A tyrosine on a loop of the target, with an arginine on one side and a glycine on the other, marked the site. The target was a HIRAN domain-containing protein from Bacillales, possibly just one domain of it, and the binder was a 66-residue minibinder with three helices.

Target: MLSFFKSLFKSTNEPREESISYRKTIDIEQFRQYQTSVAGITFENLDGSSRELIASRCRYGQKLLLTREPENPHDSKAVKILTQDGQQLGYLDKKEASDMQALLKGTSKTFSHVEAYFLEFTEFENDKGKLIPSCEICIRKYYKNKY

Starting binder: QRRRRESEELNQASQELWRAFKALGLEGNREYVQLHKEFFDAAQDGDQEAMAEAVDGMIDLLERHQ

Computed backbone of the complex, before any changes:
């Protein structure tokens, strides 16, 4: 099976083209879905744990938690991204976190709940030879009523 | 041990399929999105048979688009 996959993927895994780099929101009857990057992946958590190390141990499709942090002294709308055992990967960016408030409080008129899933943690080399980490997750917002 | 290795292979296969569908601009294909959701649900439940079924469906779908 794996060797068949590698043969199949070799024929379909061409280098990324400029047109494929755009992120896209997928909207179907059941949910709206998009990919987003974890903000703050390069920082340490308050307990000293490494967010990059935590991300490197996550597996594709692993379910994540989105948790409001109203006590945050810098942004009361901050939303943490956690593994299910409570290890923090980072935050949603400021706009996403603000837009997510009603859903996470249970007051959204559009969405019933949200799921988040780990996609990948990668490093790519910039022009100066420095490795730049990227942690990507899937956000899936379920519609409250199909009608 | 073999079951654990098989689960890890299914996760890897699904991730490679995700990259392939993205590279082809098919990450929004309705059938793929449903199979992708089924894989994540099965993985969350530890249901290796359902994971394998979703992966097989994704392979079949990818082959139909080639």
């Amino acid at each position: 099976m794996l060797s068949f996959f590698k043969s199949l993927f070799k024929s379909t895994n061409e280098p990324r083209e400029e047109s494929i780099s755009y992120r896209k929101t997928i909207d179907i009857e059941q949910f709206r879905q998009y990919q987003t990057s974890v903000a703050g992946i390069t920082f340490e958590n308050l307990d000293g744990s490494s967010r990059e190390l935590i991300a490197s141990r996550c597996r594709y499709g692993q379910k994540l938690l989105l948790t409001r942090e109203p006590e945050n002294p810098h942004d009361s709308k901050a939303v943490k991204i956690l593994t299910q055992d409570g290890q923090q990967l980072g935050y949603l960016d400021k706009k996403e976190a603000s837009d997510m408030q009603a859903l996470l409080k249970g007051t959204s008129k559009t969405f019933s709940h949200v799921e988040a899933y780990f996609l990948e943690f990668t490093e790519f080399e910039n022009d100066k030879g420095k490795l730049i980490p990227s942690c990507e997750i899937c956000i899936r917002k379920y519609y409250k009523n199909k009608y | 041990q073999r079951r654990r290795r098989e689960s890890e292979e299914l996760n890897q296969a699904s991730q490679e399929l995700w990259r392939a569908f993205k590279a082809l601009g098919l990450e929004g294909n309705r059938e793929y999105v449903q199979l992708h959701k089924e894989f994540f649900d099965a993985a969350q439940d530890g249901d290796q048979e359902a994971m394998a079924e979703a992966v097989d469906g994704m392979i079949d779908l990818l082959e139909r688009h080639q």

All structures and effects on binding were computed, and none was measured. Every edit was made in the binder.

## Trial 1: positions 15 and 28

Glutamine 15 went to isoleucine, and glycine 28 to glutamine. Gln15 had rested on the target's Tyr60 and hydrogen-bonded to its Leu119 backbone, while Gly28 grazed Ile26. The predicted complex seemed far more loosely bound. The binder shifted, and Ile15 still met Tyr60 but lacked the hydrogen bond, a plausible part of the cost.

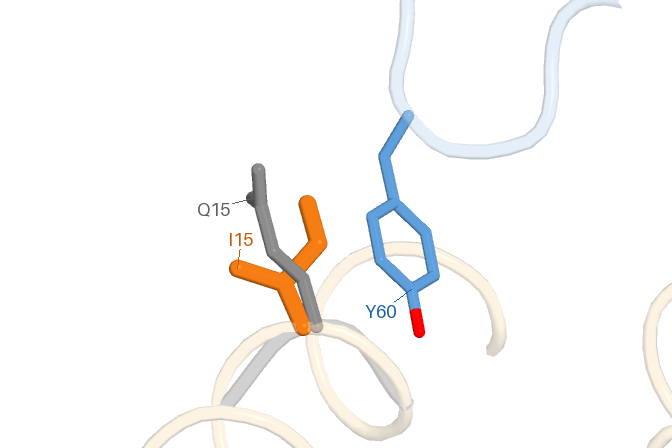
Glutamine 15 to isoleucine near Tyr60, with the old side chain gray, the new one orange and the target blue. Only one of the repeated predictions is pictured each time, with dashes for its possible hydrogen bonds; the description keeps to bonds found in a majority of the models.

## Trial 2: positions 18 and 33

Tryptophan 18 went to leucine, and valine 33 to isoleucine. Trp18 had lain against the target's Tyr60, Leu119 and Glu120, and Val33 against Ile26 and Phe31. This binder was predicted to stick far worse than the best design so far. It could not be placed reliably, so blaming the loss of tryptophan's broad ring remained a guess.

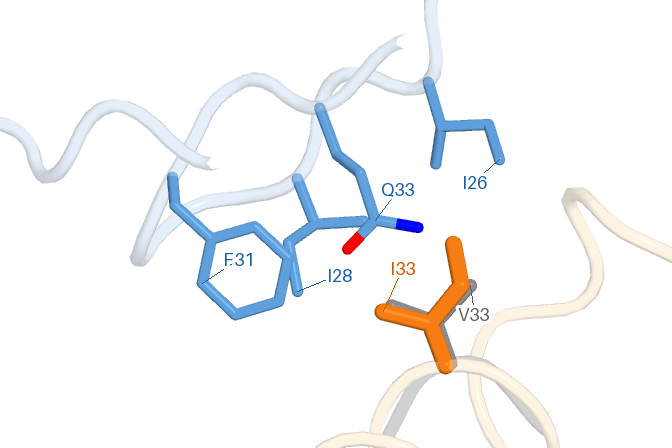
Valine 33 to isoleucine, overlaid on the earlier pose near Ile26, Phe31 and Gln33.

## Trial 3: positions 17 and 23

Leucine 17 went to glycine, and alanine 23 to threonine. Neither had touched the target consistently. The modelled complex bound less tightly. The binder moved, and its Trp18 left the target's Tyr60. Both new residues favor helices less, which may have unsettled the first helix.

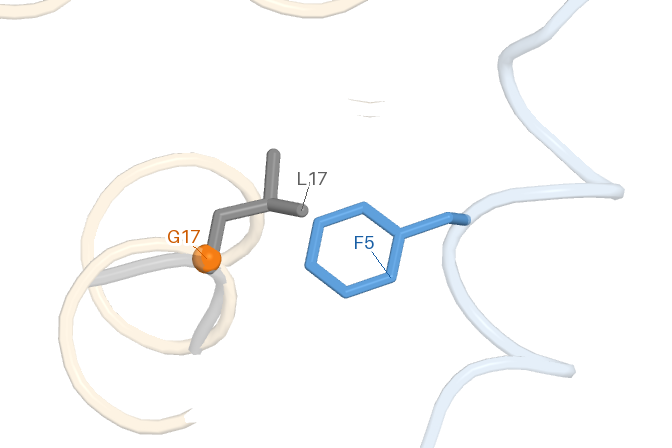
Leucine 17 to glycine near the target's Phe5.

## Trial 4: positions 22 and 40

Lysine 22 went to proline, and phenylalanine 40 to tyrosine. Lys22 had brushed the target's Gln35, while Phe40 sat against Tyr60, Gly61 and Tyr117. Per the model, the edits probably impaired recognition severely. No trustworthy pose emerged. Proline could have broken the first helix, though the tyrosine may have contributed.

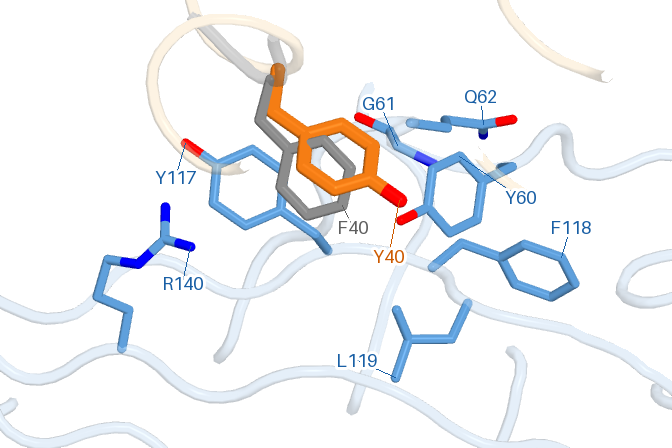
Phenylalanine 40 to tyrosine, overlaid on the earlier pose near Tyr60, Gly61 and Tyr117.

## Trial 5: positions 14 and 56

Serine 14 went to alanine, and aspartate 56 to glutamine. Ser14 had touched the target's Tyr60, and Asp56 had no lasting contact. The variant was predicted to bind more strongly and became the best design so far. Ala14 stayed against the ring, the binder's Asn11 gained a hydrogen bond to the Tyr60 backbone, and its Phe40 reached Cys138. Alanine may have suited the aromatic surface, and either edit could have steadied a helix.

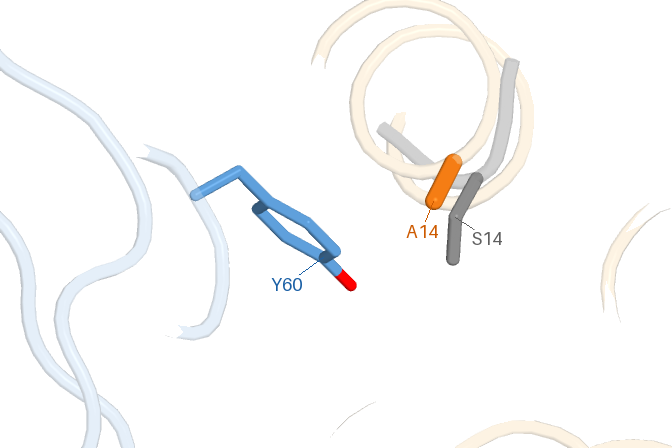
Serine 14 to alanine beside the target's Tyr60.

## Trial 6: positions 24 and 39

Leucine 24 went to histidine, and phenylalanine 39 to isoleucine. Leu24 had skimmed the target's Thr12 and Ser19, and Phe39 had leaned on Tyr60. The computed complex seemed more loosely bound. His24 grazed Phe9, and Ile39 hardly reached Tyr60, suggesting that the aromatic ring had covered it better.

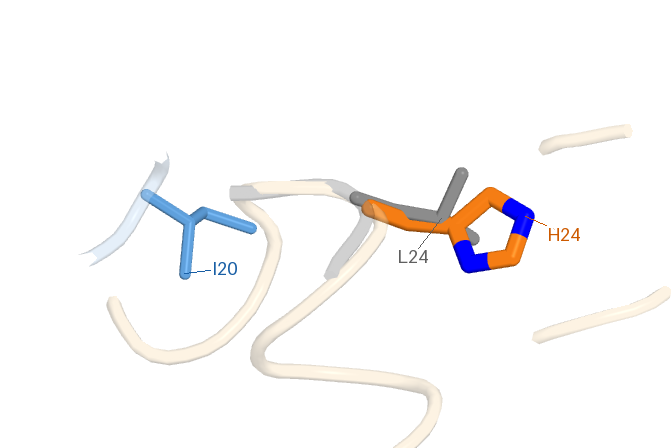
Leucine 24 to histidine, shown with the target's Ile20.

## Trial 7: positions 13 and 40

Alanine 13 went to valine, and phenylalanine 40 to isoleucine. Ala13 had met the target's Phe5, and Phe40 had spanned Tyr60, Gly61, Tyr117 and Cys138. This binder was expected to stick worse. Val13 lost Phe5, and Ile40 kept only Gly61 and Tyr117, probably being too short to fill the space.

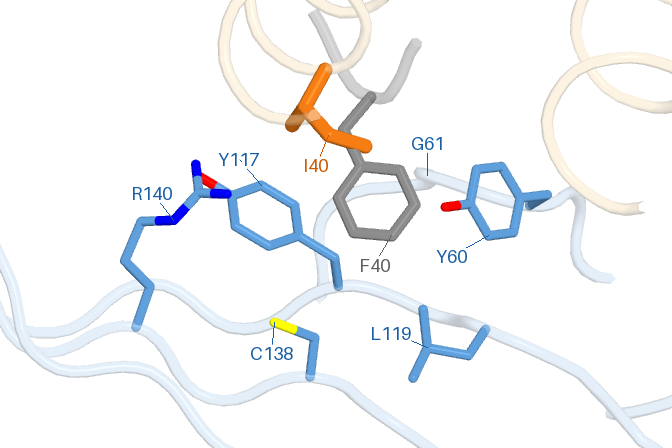
Phenylalanine 40 to isoleucine among the target's Tyr60, Gly61, Tyr117 and Cys138.

## Trial 8: positions 11 and 62

Asparagine 11 went to glutamine, and leucine 62 to threonine. Asn11 had hydrogen-bonded to the target's Tyr60 backbone, and Leu62 had touched Leu8. The modelled complex bound less tightly. The longer Gln11 lay against Arg59 without that bond, and the small, polar Thr62 lost contact. Either loss could have been responsible.

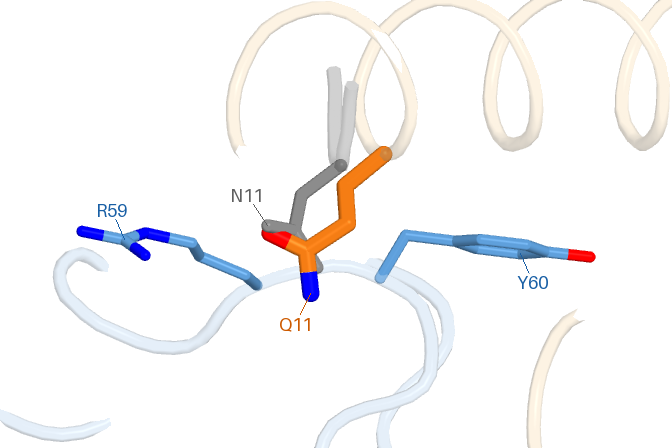
Asparagine 11 to glutamine near the target's Arg59 and Tyr60.

## Trial 9: positions 11 and 43

Asparagine 11 went to serine, and alanine 43 to asparagine. Asn11 had bonded to the target's Tyr60 backbone, while Ala43 only brushed Gly61. Per the model, the pair probably enhanced recognition, and both edits were carried forward. Ser11 preserved the hydrogen bond, and Asn43 added one to the Gly61 backbone. Short polar side chains seemed well matched to this loop's exposed backbone, although neither edit was tested alone.

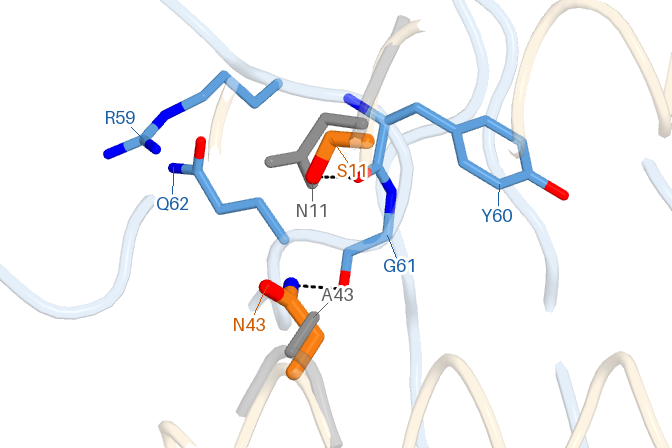
Asparagine 11 to serine and alanine 43 to asparagine along the target's Arg59, Tyr60, Gly61 and Gln62.

## Trial 10: positions 11 and 25

Serine 11 went to aspartate, and glycine 25 to alanine. Ser11 had bonded to the target's Tyr60 backbone, and Gly25, in a loop, had grazed Lys24. The variant was predicted to bind less strongly. Asp11 formed a salt bridge with Arg59, but the backbone bonds from binder positions 11 and 43 both disappeared. The charge pair apparently did not compensate, and alanine may also have strained the loop.

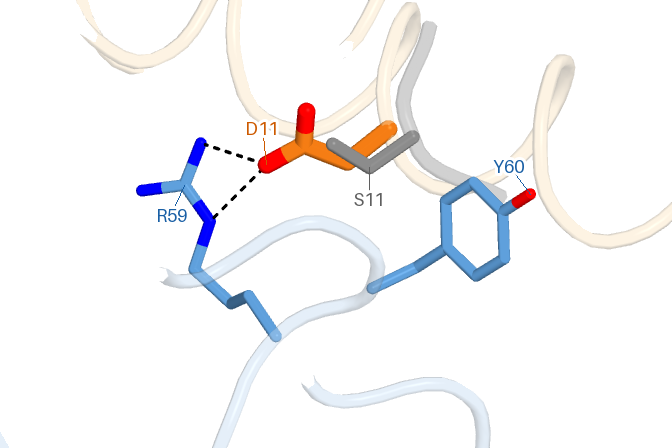
Serine 11 to aspartate near the target's Arg59 and Tyr60.

## Trial 11: positions 34 and 64

Glutamine 34 went to leucine, and arginine 64 to lysine. Neither had a steady partner on the target. The predicted complex seemed about as tightly bound, and the edits were not kept. Leu34 only skimmed the target's Ile28, and the binder's His36 lost a hydrogen bond to Arg140 at no evident cost.

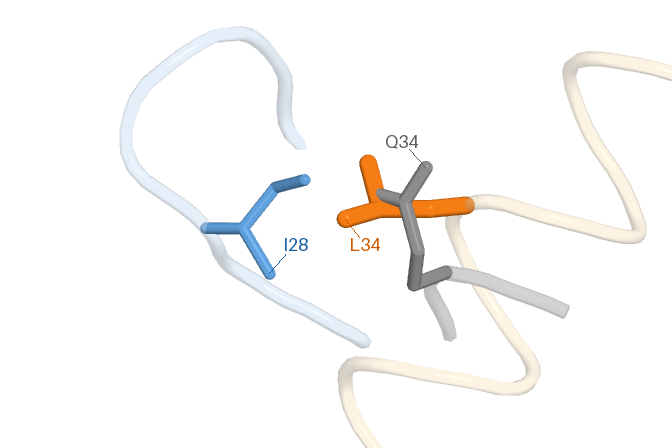
Glutamine 34 to leucine near the target's Ile28.

## Trial 12: positions 17 and 40

Leucine 17 went to tyrosine, and phenylalanine 40 to tyrosine. Leu17 had by now settled on the target's Phe9, and Phe40 on Tyr60, Gly61, Tyr117 and Cys138. This binder was predicted to stick worse. The pose changed, Tyr17 lost Phe9, and Tyr40 exchanged Cys138 for Arg140. The added hydroxyl may have fitted poorly, but both trials with Tyr40 included another edit.

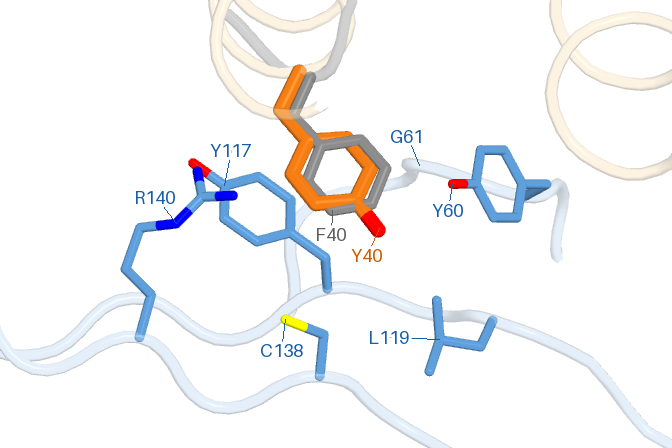
Phenylalanine 40 to tyrosine among the target's Tyr60, Tyr117, Cys138 and Arg140.

## Trial 13: positions 7 and 16

Serine 7 went to arginine, and glutamate 16 to arginine. Ser7 had brushed the target's Arg59, and Glu16 had rested on Phe9. The modelled complex bound about as tightly, so the best design so far stood. Neither arginine found a lasting partner, while the binder's Glu8 gained a salt bridge with Arg59. The lost contacts were probably peripheral.

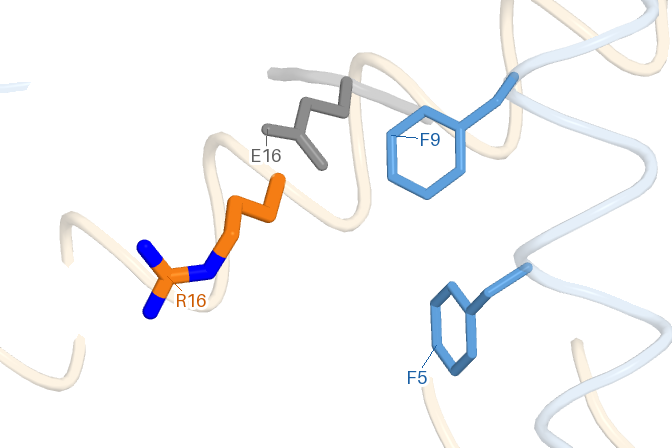
Glutamate 16 to arginine near the target's Phe5 and Phe9.

## Trial 14: positions 16 and 22

Glutamate 16 went to aspartate, and lysine 22 to leucine. Glu16 had touched the target's Phe9, and Lys22 had hydrogen-bonded to Gln35. Per the model, recognition probably stayed intact, and neither edit was kept. Asp16 scarcely reached Phe9, and Leu22 lay against Arg23, so the bond to Gln35 appeared dispensable.

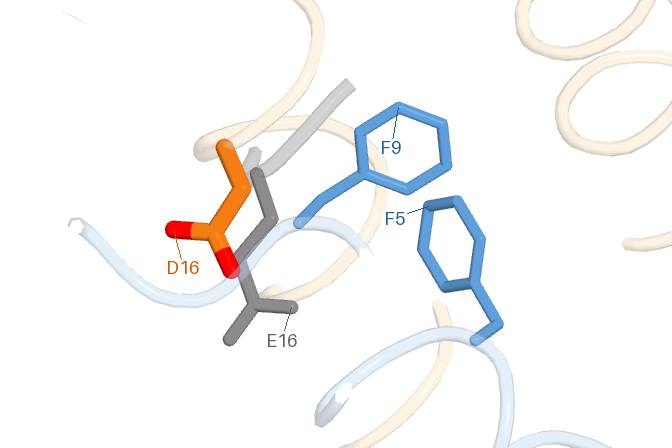
Glutamate 16 to aspartate near the target's Phe5 and Phe9.

## Trial 15: positions 19 and 22

Arginine 19 went to leucine, and lysine 22 to glutamine. Arg19 had formed a salt bridge with the target's Glu120, and Lys22 had bonded to Gln35. The variant was predicted to bind less strongly. Both new residues made only glancing contacts. Since losing the Gln35 bond had been tolerated before, the missing salt bridge was the likelier cause.

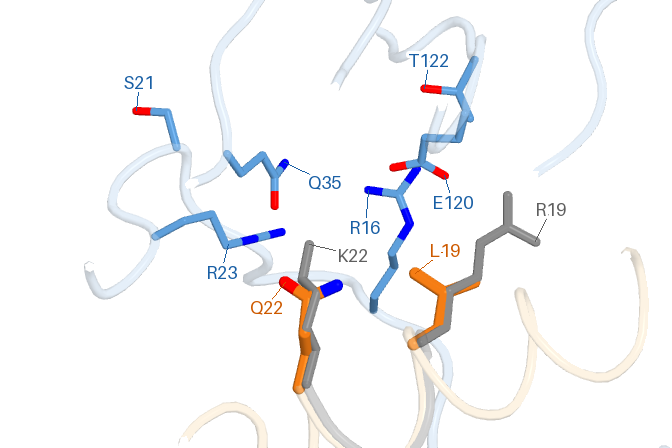
Arginine 19 to leucine and lysine 22 to glutamine near the target's Gln35 and Glu120.

## Trial 16: positions 13 and 63

Alanine 13 went to glutamate, and glutamate 63 to leucine. Ala13 had been just touching the target's Phe5, and Glu63 had lain on Leu8. The computed complex seemed about as tightly bound, and the edits were dropped. Glu13 reached Met1 and Phe5, and Leu63 kept Leu8. Extra contact with this target helix apparently added little.

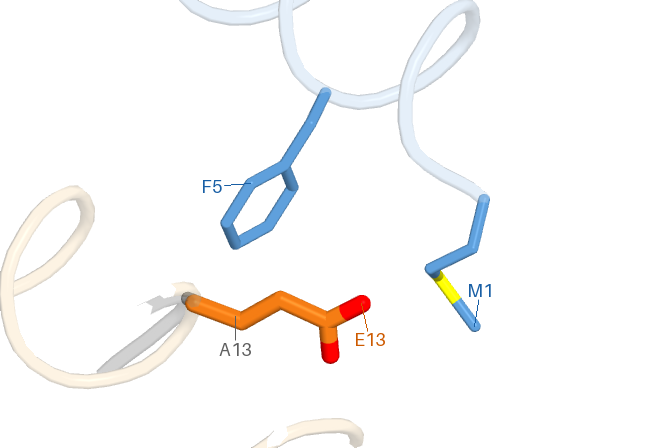
Alanine 13 to glutamate beside the target's Met1 and Phe5.

## Trial 17: positions 24 and 62

Leucine 24 went to alanine, and leucine 62 to methionine. Leu24 had rested on the target's Thr12, and Leu62 on Phe9. This binder was expected to stick about as well, and it did not replace the best design so far. Ala24 lost contact, while Met62 stayed on Phe9, probably because it was similarly long and nonpolar.

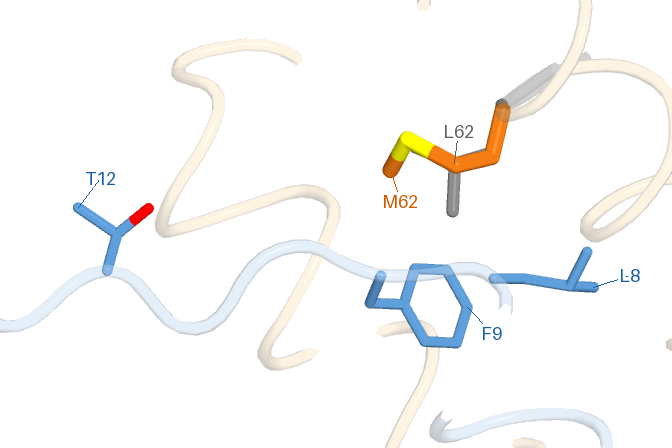
Leucine 62 to methionine near the target's Leu8, Phe9 and Thr12.

## What the predictions favored

The overall best came from trial 9 and carried asparagine 11 to serine, serine 14 to alanine, alanine 43 to asparagine and aspartate 56 to glutamine. It was predicted to bind far better than the start, with a confidently modelled interface.

Final binder: QRRRRESEELSQAAQELWRAFKALGLEGNREYVQLHKEFFDANQDGDQEAMAEAVQGMIDLLERHQ

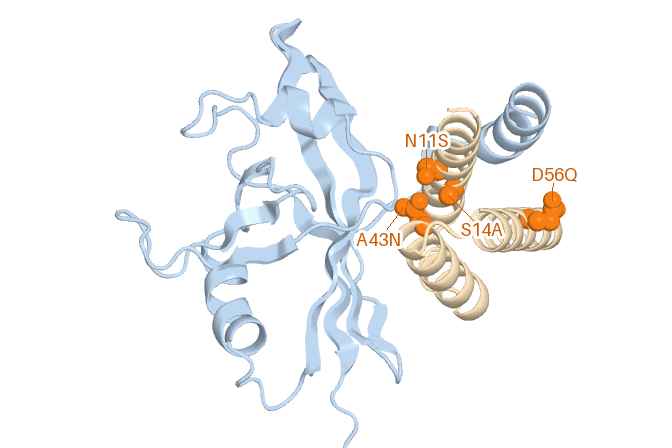
The final complex, with the target pale blue, the binder pale orange and the side chains that differ from the start as orange spheres.

Because edits came in pairs, each position's role remained an inference. The predictions favored surrounding the target's Tyr60 with a small Ala14 and the aromatic Trp18, Phe39 and Phe40. They also favored neutral polar side chains that reached the target's backbone: Ser11 to Tyr60, Asn43 to Gly61 and Gln15 to Leu119. Positive charge at binder position 19 suited the target's Glu120, and nonpolar chains at 17 and 62 suited its Phe9. Binder positions 7, 16, 34, 63 and 64 tolerated the edits tried.

The predictions argued against putting glycine or proline inside the first helix, shrinking the aromatic residues, adding a hydroxyl at position 40, or trading the backbone hydrogen bond at position 11 for contact with the target's Arg59.